Notebook on a small protein designed to bind a cyclophilin-like domain from Bacteroides

The target was a cyclophilin-like domain-containing protein from Bacteroides, possibly one domain of a longer chain. The binder was a minibinder of 94 residues. The two sequences at the outset were:

Target: MAEKQDIPMNQFQIVTDADYVYVEKGNSQGKITAEDLMEQMGLFRKTFTIPAGGQFELPFDSGLITVQNYSQNHDKSVAILYANGRGNVIVSAGTISFFSDVEDKICVINTGDKTKYIIKNRTAKDRAVKVTFIQ

Starting binder: GRRPGVTYDVEVVGEPLIRHMSDTDRYEVDLGVVVTERDPQGREPLIERRFSVAEVLPGGVTWATKAEAEAYAASLSAAEKQRLAEAWLRLEYN

Structure prediction before any mutation:
């Protein structure tokens, strides 16, 4: 492909969805995924499936978290997570455990001070969850 | 508690967790618990907590390696875990 000519910003479409965000820093131009930009701003939100016995690393070591377990009665929970693996559960749900690694539940834990939390599927089936985590 | 007639019970739940302490490069063993708050009206809310055995063991025991912490955690019987949890409960809710 031939080298592309720059498009002036006043010719860009205004969109409501994007895979990437254009960024500039000094004389450098680049792009960042929308997901990565949100995480740099302290916001993580994702719907995904955790395989039976599997886990997923969350991007923060602390903050406000909401977990919804679509696979089990759409259970939804809300908690404050501290960087030391402790915290407070604001809204509990029977299928979700915070701070403890419990058989037959979706578990939200960390294993080191100031380490990222994980969400772990201790159940025998794949579970679809929606997580919102704000640092 | 602060309320008259309220008592607390504790149950150990889940597996012990090994926690790395980044500032000392040592390891702690944590136990997960559920605390039941019992009041005269018969409501029994469940409170999820996690504590380090270092909070209740003499000398504040920690381990230099993950393997040593794992060996300690594996050595705990259900009765030993319960005794540790009850000791923690007394400190937290005394």
């Amino acid at each position: 492909m031939a080298e592309k000519q720059d498009i002036p910003m006043n010719q860009f479409q205004i969109v409501t969805d994007a895979d990437y965000v254009y960024v500039e820093k000094g004389n450098s131009q680049g792009k960042i995924t929308a997901e990565d930009l949100m995480e740099q701003m302290g916001l993580f939100r994702k719907t995904f499936t955790i395989p039976a016995g599997g886990q997923f690393e969350l991007p923060f070591d602390s903050g406000l978290i909401t977990v919804q377990n679509y696979s089990q009665n759409h259970d939804k929970s809300v908690a404050i997570l501290y960087a030391n693996g402790r915290g407070n559960v604001i809204v509990s749900a029977g299928t979700i455990s915070f701070f403890s690694d419990v058989e037959d539940k979706i578990c939200v834990i960390n294993t080191g001070d100031k380490t990222k939390y994980i969400i772990k599927n201790r159940t025998a089936k794949d579970r679809a969850v929606k997580v919102t985590f704000i640092q | 508690g602060r309320r008259p007639g309220v008592t607390y019970d504790v149950e150990v739940v889940g597996e012990p967790l090994i926690r790395h302490m980044s500032d000392t490069d040592r390891y702690e063993v944590d136990l997960g618990v559920v605390v039941t708050e019992r009041d005269p009206q018969g409501r029994e809310p469940l409170i999820e907590r996690r504590f380090s055995v270092a909070e209740v063991l003499p000398g504040g025991v920690t381990w230099a390696t993950k393997a040593e912490a794992e060996a300690y955690a594996a050595s705990l019987s259900a009765a030993e875990k319960q005794r540790l949890a009850e000791a923690w409960l007394r400190l937290e809710y005394n």

Nothing here was measured: the structures were computed, and each change in binding reflects how a structure prediction model scored the interface of that variant. Whether any of these designs binds in reality is unknown.

The site on the target combined strand residues (G85, R86, V89, I96, S97, F98 and I109) with loop residues (A83, N84, S92, F99 to V102, N110 to K114, and R122). It is mixed in character, with positive charge at R86, K114 and R122, negative charge at D101 and D113, and greasy patches at V89, F98, F99 and I109.

The starting binder met this site with three stretches. In the first, V13 packed against target V102, the backbone of E15 bonded to the backbone of target D101, L17 covered target I109, and R19 formed a salt bridge with target D113. The backbone of H20 paired with target T111 and D113, and M21 lay against D113. In a later strand, E48 packed on target V89 and its side chain hydrogen-bonded to the backbone of F98, while R50 made several hydrogen bonds around target R86, F99 and N110. In the loop beyond, E55 formed a salt bridge with target R86.

The first candidate carried the mutation E15V, in a loop of the binder. It was predicted to strengthen binding and became the best design so far. The backbone hydrogen bond to target D101 was present before and after, so the mutation left it alone. What changed was the side chain, which now packed on D101. A likely reason is that valine removes a negative charge from beside an acidic target residue.

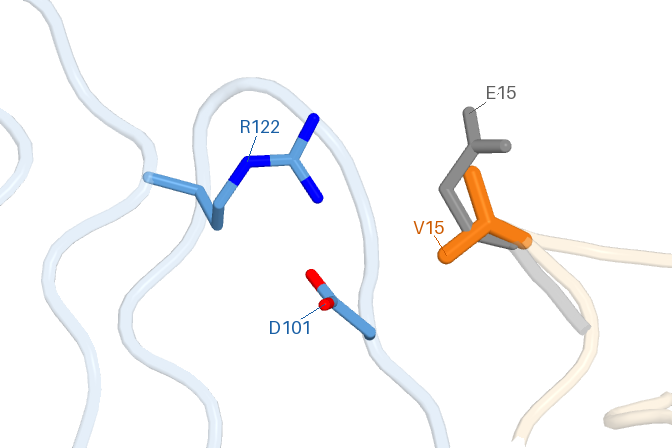
E15V in close-up, with the old side chain in gray, the new one in orange, and target residues D101 and R122 in blue. These views use one predicted model apiece and draw its polar contacts as dashes; a bond that most other predictions lack is treated as absent in the text.

The next candidate combined E48N and F51Q, both in strand 4 of the binder. It was expected to be a weaker binder, so the best design so far stayed as it was. E48 had packed on target V89 and hydrogen-bonded to the backbone of F98; N48 held no lasting contact. Position 51 was marginal throughout, with F51 grazing target R86 and Q51 grazing S97, F98 and F99. Nearby, R50 lost its backbone bond to R86 and its side-chain bond to the backbone of F99. Asparagine is shorter than glutamate and uncharged, which may explain the lost contacts at 48, but the two mutations were not separated.

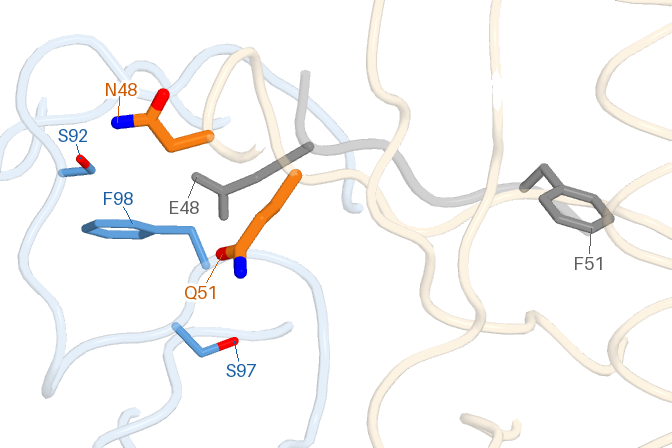
E48N and F51Q in close-up, the old binder laid onto the new pose, with target residues S92, S97 and F98.

Then came R50Q, a single mutation in strand 4. The calculation disfavored it, and the best design so far was kept. R50 had used its side chain to hydrogen-bond to the backbone of target G85, F99 and N110, had packed on G85 and F99, and had bonded to R86 through its own backbone. Q50 kept only the bond to G85 and the packing on F99. Elsewhere there were gains: R19 bonded to target N110, the backbone of S22 to D113, and D23 formed a salt bridge with K114. These apparently did not make up for what was lost at position 50.

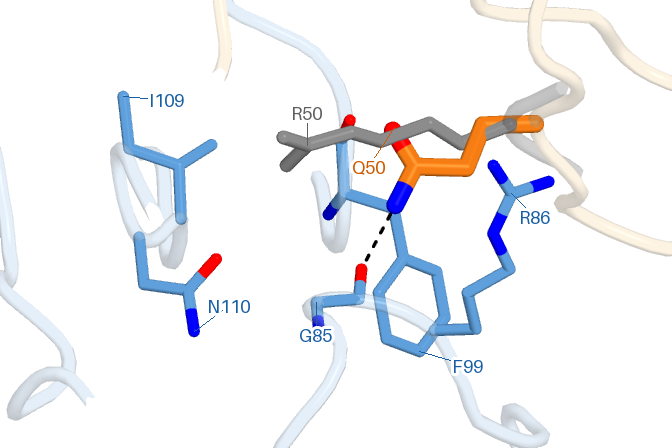
R50Q in close-up, with target residues G85, R86, F99, I109 and N110.

Another candidate joined V13E, G14A and I18Y, the first two in a loop and the third in strand 2. Binding was predicted to weaken greatly, and the mutations were dropped. Before them, V13 packed on target V102, G14 made slight contact with D101 and V102, and I18 touched T111 only lightly. The model could not place the mutated binder with confidence, so there are no new contacts to read. E13 would bring negative charge near target D101, a plausible handicap, but the three mutations cannot be told apart.

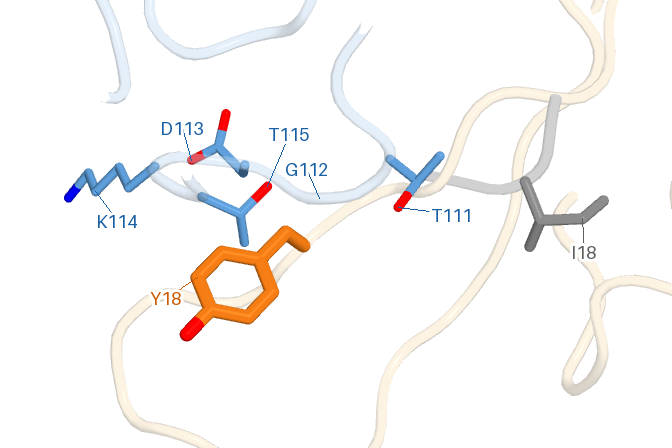
I18Y in close-up, the variant laid onto the earlier design's pose, with target residues T111, G112, D113, K114 and T115.

R19E, M21D and G32A were tried together, the first two in strand 2 and the third in strand 3. This candidate was strongly disfavored by the calculation, and the best design so far stood. R19 had hydrogen-bonded through its side chain to the backbone of target N84 and packed on N84, T111 and G112, despite lying close to the like charge of R86. M21 had lightly met D113, and G32 had lightly met S100. No reliable placement came out for the variant. Two new acids near target D113 could well repel it, though G32A also took part.

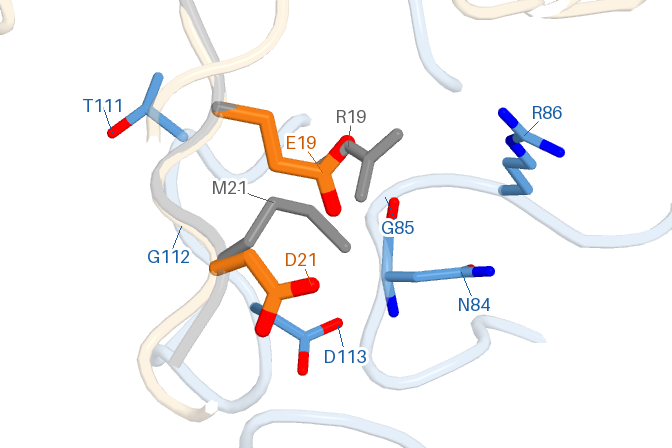
R19E and M21D in close-up, the variant laid onto the earlier design's pose, with target residues N84, G85, R86, T111, G112 and D113.

The following candidate had one mutation, M21F, in strand 2. Its predicted binding was about the same, so M21 was retained. M21 only skimmed target D113, whereas F21 packed on it more fully. The extra contact brought no clear benefit, perhaps because an aromatic ring has little to gain from a charged aspartate.

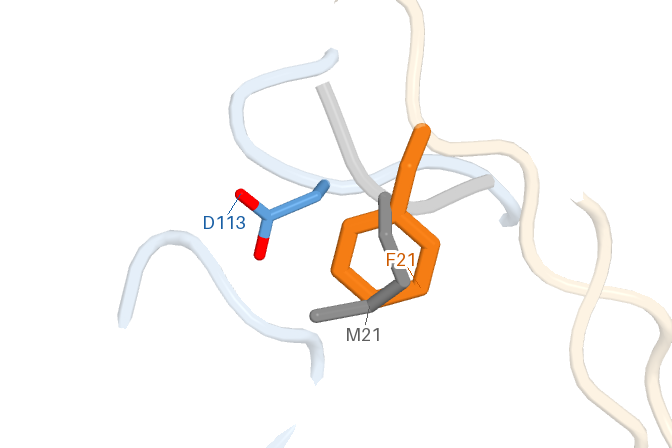
M21F in close-up, with target residue D113.

R19N, F51D and E55W made up another candidate, touching strand 2, strand 4 and the loop beyond it. It was expected to be a far weaker binder and was not carried forward. In the best design so far, R19 bonded to the backbone of target N84 and packed on N84, T111 and G112, F51 grazed R86, and E55 formed a salt bridge with R86. The mutated binder had no trustworthy placement. Tryptophan cannot replace the charge that E55 offered R86, and asparagine is much shorter than arginine; either could contribute, and the trial does not say which did.

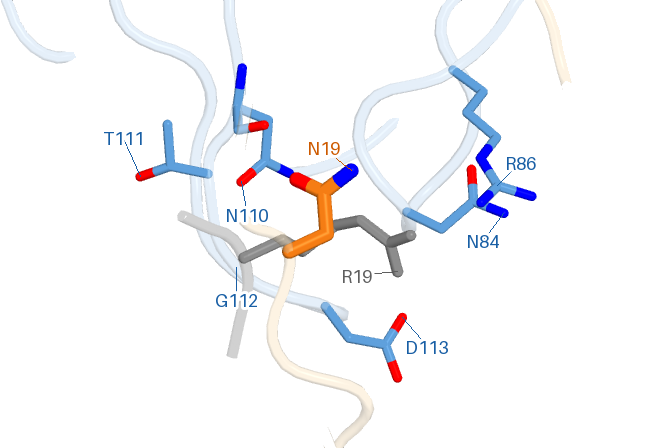
R19N in close-up, with target residues N84, R86, N110, T111, G112 and D113.

A related pair, R19T and E55Y, came next. The calculation predicted much weaker binding, and both mutations were left behind. The contacts at stake were the same: the bond and packing of R19 around target N84, T111 and G112, and the salt bridge from E55 to R86. Again the model settled on no dependable arrangement. Threonine is short and tyrosine is uncharged, so neither could be expected to do its predecessor's work, but the pair leaves the blame shared.

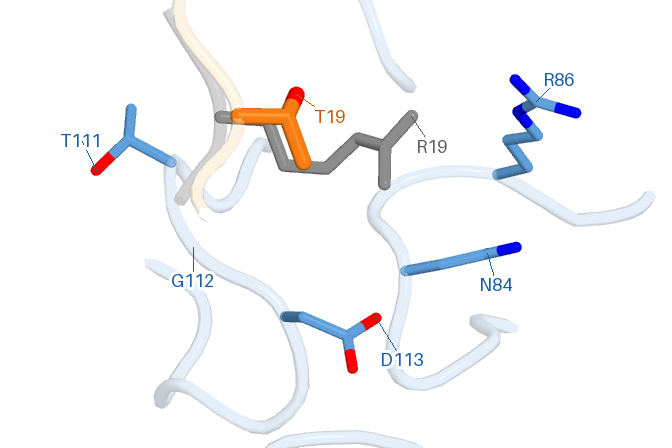
R19T in close-up, the variant laid onto the earlier design's pose, with target residues N84, R86, T111, G112 and D113.

The next candidate combined R50A in strand 4, G60D in a loop and R83A in helix 2. It was predicted to bind more strongly and became the best design so far, with all three mutations carried forward. A50 gave up the side-chain hydrogen bonds of R50 but kept the backbone bond to target R86, and packed on that residue. Q50 had lost that backbone bond, which may be part of why the two replacements differed. R19 also gained a bond to target N110, and D30 a salt bridge with R86. Positions 60 and 83 touched nothing on the target before or after, and credit for the gain cannot be divided among the three.

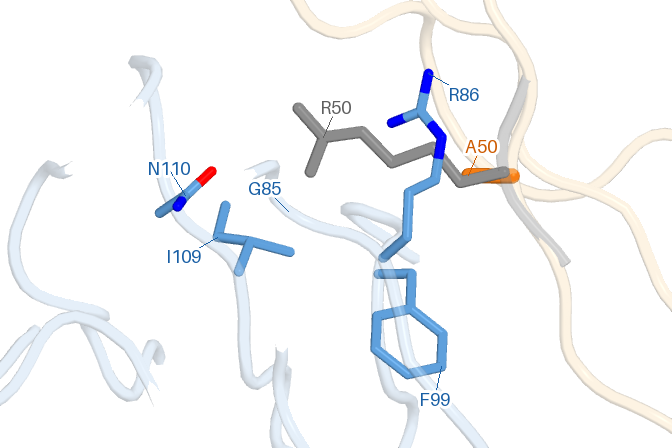
R50A in close-up, with target residues G85, R86, F99, I109 and N110.

R19K and H20N followed, neighbors in strand 2. Binding was predicted to weaken greatly, and the best design so far did not change. K19 still packed on target T111 and G112 but lost the hydrogen bonds to N84 and N110 and the packing on N84. N20 kept the backbone pairing with T111 and D113 that H20 had made. A50 lost its backbone bond to R86. Lysine keeps the positive charge but can make fewer hydrogen bonds than arginine, which suggests that charge alone is not enough at 19, although H20N was present too.

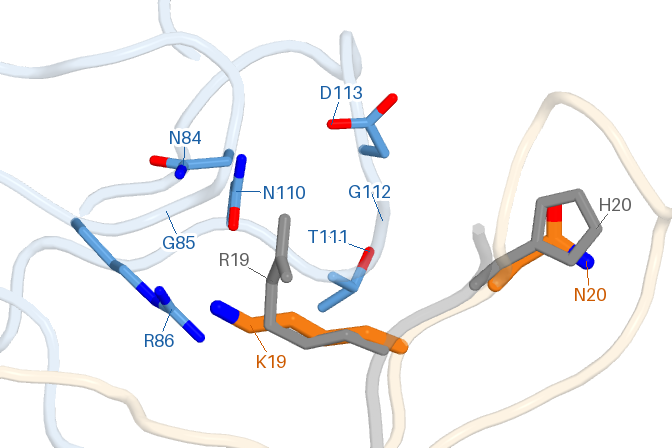
R19K and H20N in close-up, with target residues N84, G85, R86, N110, T111, G112 and D113.

P45K and T62S were then tried together, in strand 4 and a loop. The calculation favored this candidate, and it became the best design so far. Neither position touched the target before or after. Elsewhere, A50 now packed on target F99, while R19 no longer packed on N84. These small shifts do not explain the gain, and the two mutations were not tested apart.

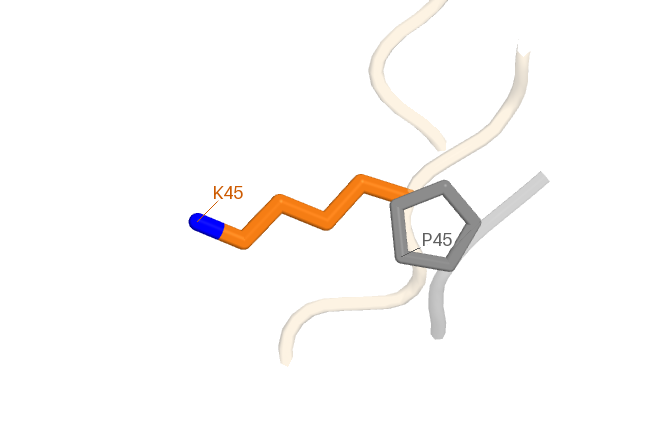
P45K in close-up, with no target residue close enough to be drawn.

V15I returned to the loop position changed at the beginning. The predicted binding was essentially unchanged, and V15 stayed. Both side chains packed on target D101, and both left the backbone bond to it intact. The extra carbon of isoleucine seems to have found nothing further to do.

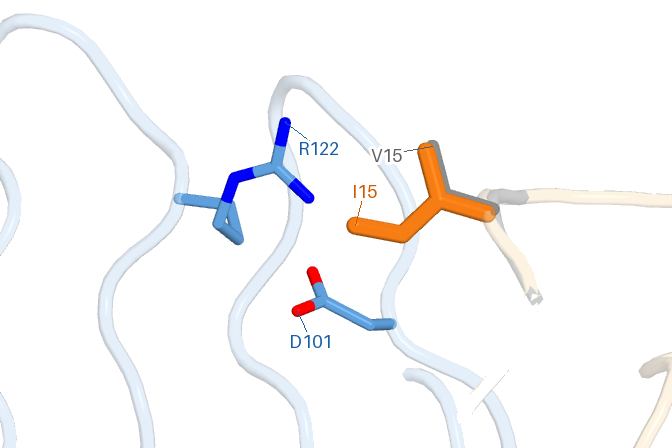
V15I in close-up, with target residues D101 and R122.

Another candidate brought together D23K in a loop, D30Y in strand 3 and F51Q in strand 4. It was expected to be a much weaker binder, and none of the three was kept. D23 had formed a salt bridge with target K114, while also lying near the like charge of D113; K23 held no steady contact. D30 had formed a salt bridge with R86, and Y30 did not. The backbone bond from A50 to R86 went as well, and binder R49 came close to R86, positive to positive. Losing two acids that faced basic target residues is a reasonable explanation, though F51Q cannot be excluded.

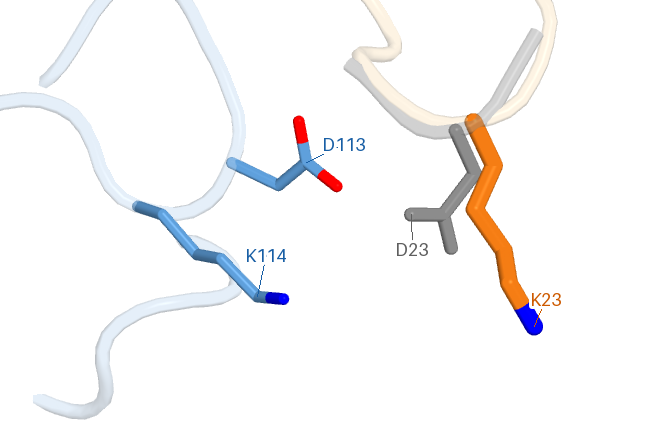
D23K in close-up, with target residues D113 and K114.

V33E in strand 3 was paired with E48A in strand 4. This candidate was predicted to bind more weakly, so the best design so far remained. E48 had packed on target V89 and bonded to the backbone of F98; A48 merely brushed F99. Position 33 touched S100 lightly with either residue. R19 exchanged a bond to the backbone of G112 for one to the backbone of N110. Alanine is too small and nonpolar to replace the contacts of E48, which probably matters here, but V33E may also have contributed.

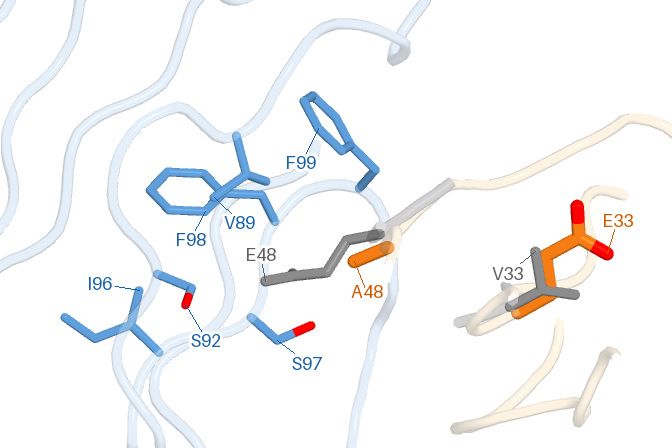
E48A and V33E in close-up, with target residues V89, S92, I96, S97, F98 and F99.

The next mutation, D30P in strand 3, was made alone. The calculation disfavored it strongly, and D30 was retained. D30 had formed a salt bridge with target R86. With proline there, the model gave no placement it could stand behind. Proline carries no charge to offer R86 and generally suits strands poorly, so the result is unsurprising, even if the contacts cannot show which matters more.

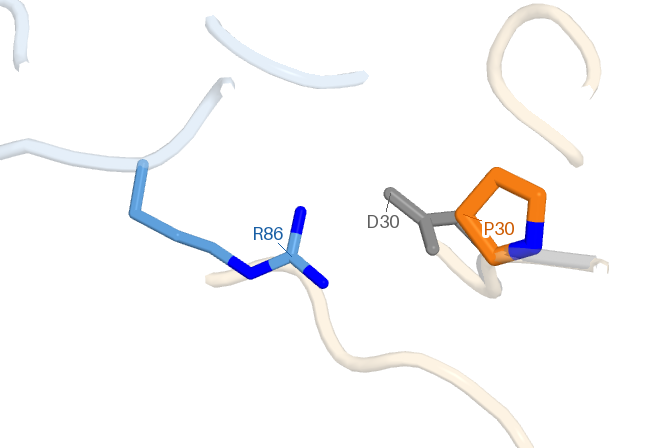
D30P in close-up, the variant laid onto the earlier design's pose, with target residue R86.

D30E tested the same position with the other acid. It was predicted to weaken binding, and D30 stayed again. E30 kept the salt bridge with target R86, so the visible losses lay elsewhere: A50 no longer packed on F99, and R19 traded its bond to the backbone of G112 for one to the backbone of N110. The longer side chain may have nudged these neighbors out of place.

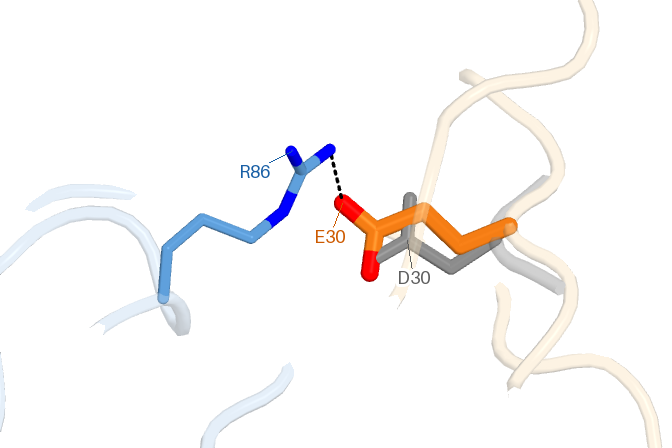
D30E in close-up, with target residue R86.

R19S, M21K and D23Q were combined in the next candidate, in strand 2 and the loop after it. Binding was predicted to be far weaker, and the best design so far was kept. R19 had been bonding to target N84, N110 and G112 and packing on T111 and G112; M21 packed on D113; D23 formed its salt bridge with K114. The variant gave no pose worth reading. Serine is too short to take over the reach of arginine, a likely part of the problem, but three mutations were made at once.

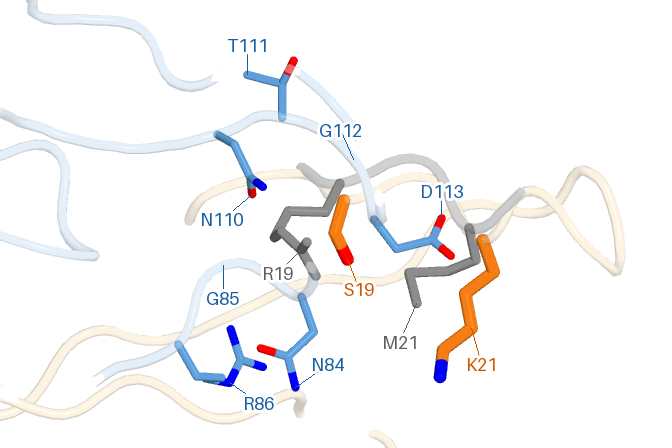
R19S and M21K in close-up, the variant laid onto the earlier design's pose, with target residues N84, G85, R86, N110, T111, G112 and D113.

V13L and R19L were tried as a pair, in a loop and strand 2. The candidate was expected to be a far weaker binder, and neither mutation was carried forward. L13 made the same light contact with target S100 and V102 that V13 had made. L19 kept only the packing on T111 and lost every hydrogen bond of R19. Binder E28 gained a salt bridge with R86, while A50 lost its backbone bond there. Leucine cannot hydrogen-bond through its side chain, so R19L is the likelier culprit, though not a proven one.

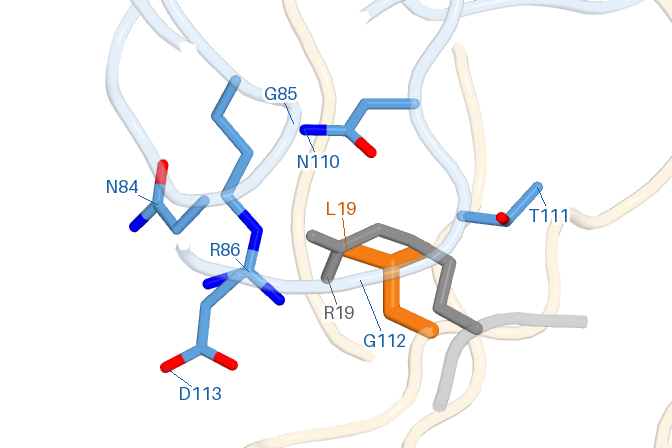
R19L in close-up, with target residues N84, G85, R86, N110, T111, G112 and D113.

G14Y and E48P came next, in a loop and strand 4. The calculation predicted much weaker binding, and the best design so far was unchanged. G14 had only light contact with target D101 and V102, while E48 packed on V89 and bonded to the backbone of F98. No settled pose emerged for the variant. Proline cannot supply the hydrogen bond that the side chain of E48 made, but the bulky tyrosine at 14 may have done as much harm.

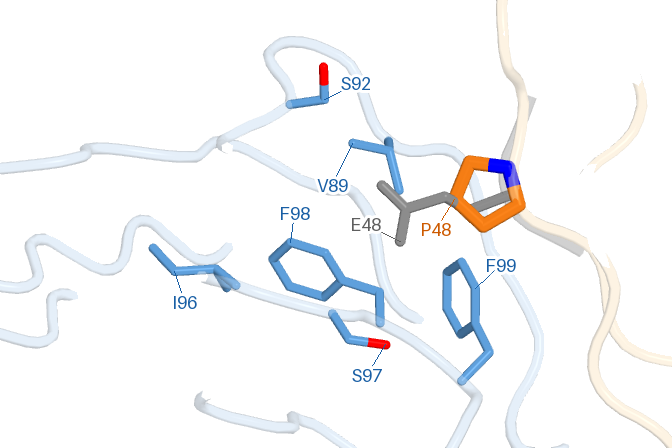
E48P in close-up, the variant laid onto the earlier design's pose, with target residues V89, S92, I96, S97, F98 and F99.

The best design overall was therefore the one carrying E15V, P45K, R50A, G60D, T62S and R83A. It was predicted to bind far more strongly than the starting binder.

Final binder: GRRPGVTYDVEVVGVPLIRHMSDTDRYEVDLGVVVTERDPQGREKLIERAFSVAEVLPGDVSWATKAEAEAYAASLSAAEKQALAEAWLRLEYN

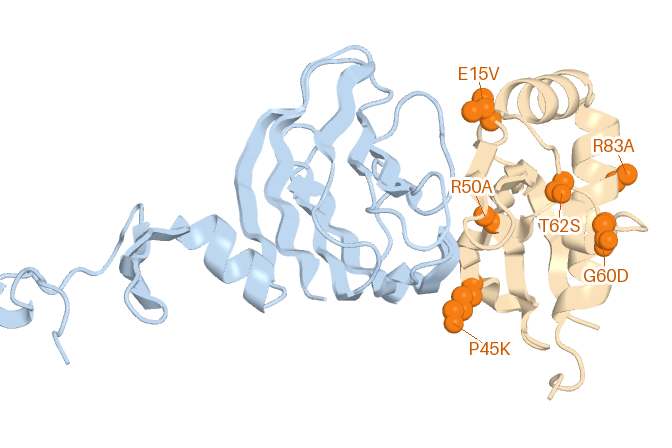
The whole final complex, with the target in pale blue, the binder in pale orange, and the side chains that differ from the start shown as orange spheres.

For this target, the predictions favor a binder that keeps arginine at 19, where a long side chain can hydrogen-bond around target N84, N110 and G112 and pack on T111 and G112. Glutamate, asparagine, threonine, lysine, serine and leucine all fared much worse there, though always alongside other mutations. They favor aspartate at 30, facing target R86; this is the firmest lesson, since glutamate and proline each lost ground when tested alone. Glutamate at 48 also looks worth keeping, for its packing on V89 and its bond to the backbone of F98, although every replacement there came with a second mutation. At 15, a small greasy side chain beside D101 is favored over glutamate, with valine and isoleucine about equal.

At 50, alanine was part of an improvement and glutamine alone was not, so a small residue that preserves the backbone bond to R86 seems a sensible choice. D23 is probably useful for its salt bridge with K114, but it was only ever replaced in company. At 21, methionine and phenylalanine were equivalent, while aspartate and lysine appeared only in groups that failed to improve the prediction. The backbone pairing of H20 with T111 and D113, and the packing of L17 on I109, ran through the final interface too, and L17 was never varied. What the predictions advise against is shortening R19 or removing the acid that faces R86, and, more tentatively, placing new acids near D101 or D113 without a basic partner such as K114. The gains that came with changes at 45, 60, 62 and 83 are a reminder that positions away from the interface may matter for reasons the contacts do not show.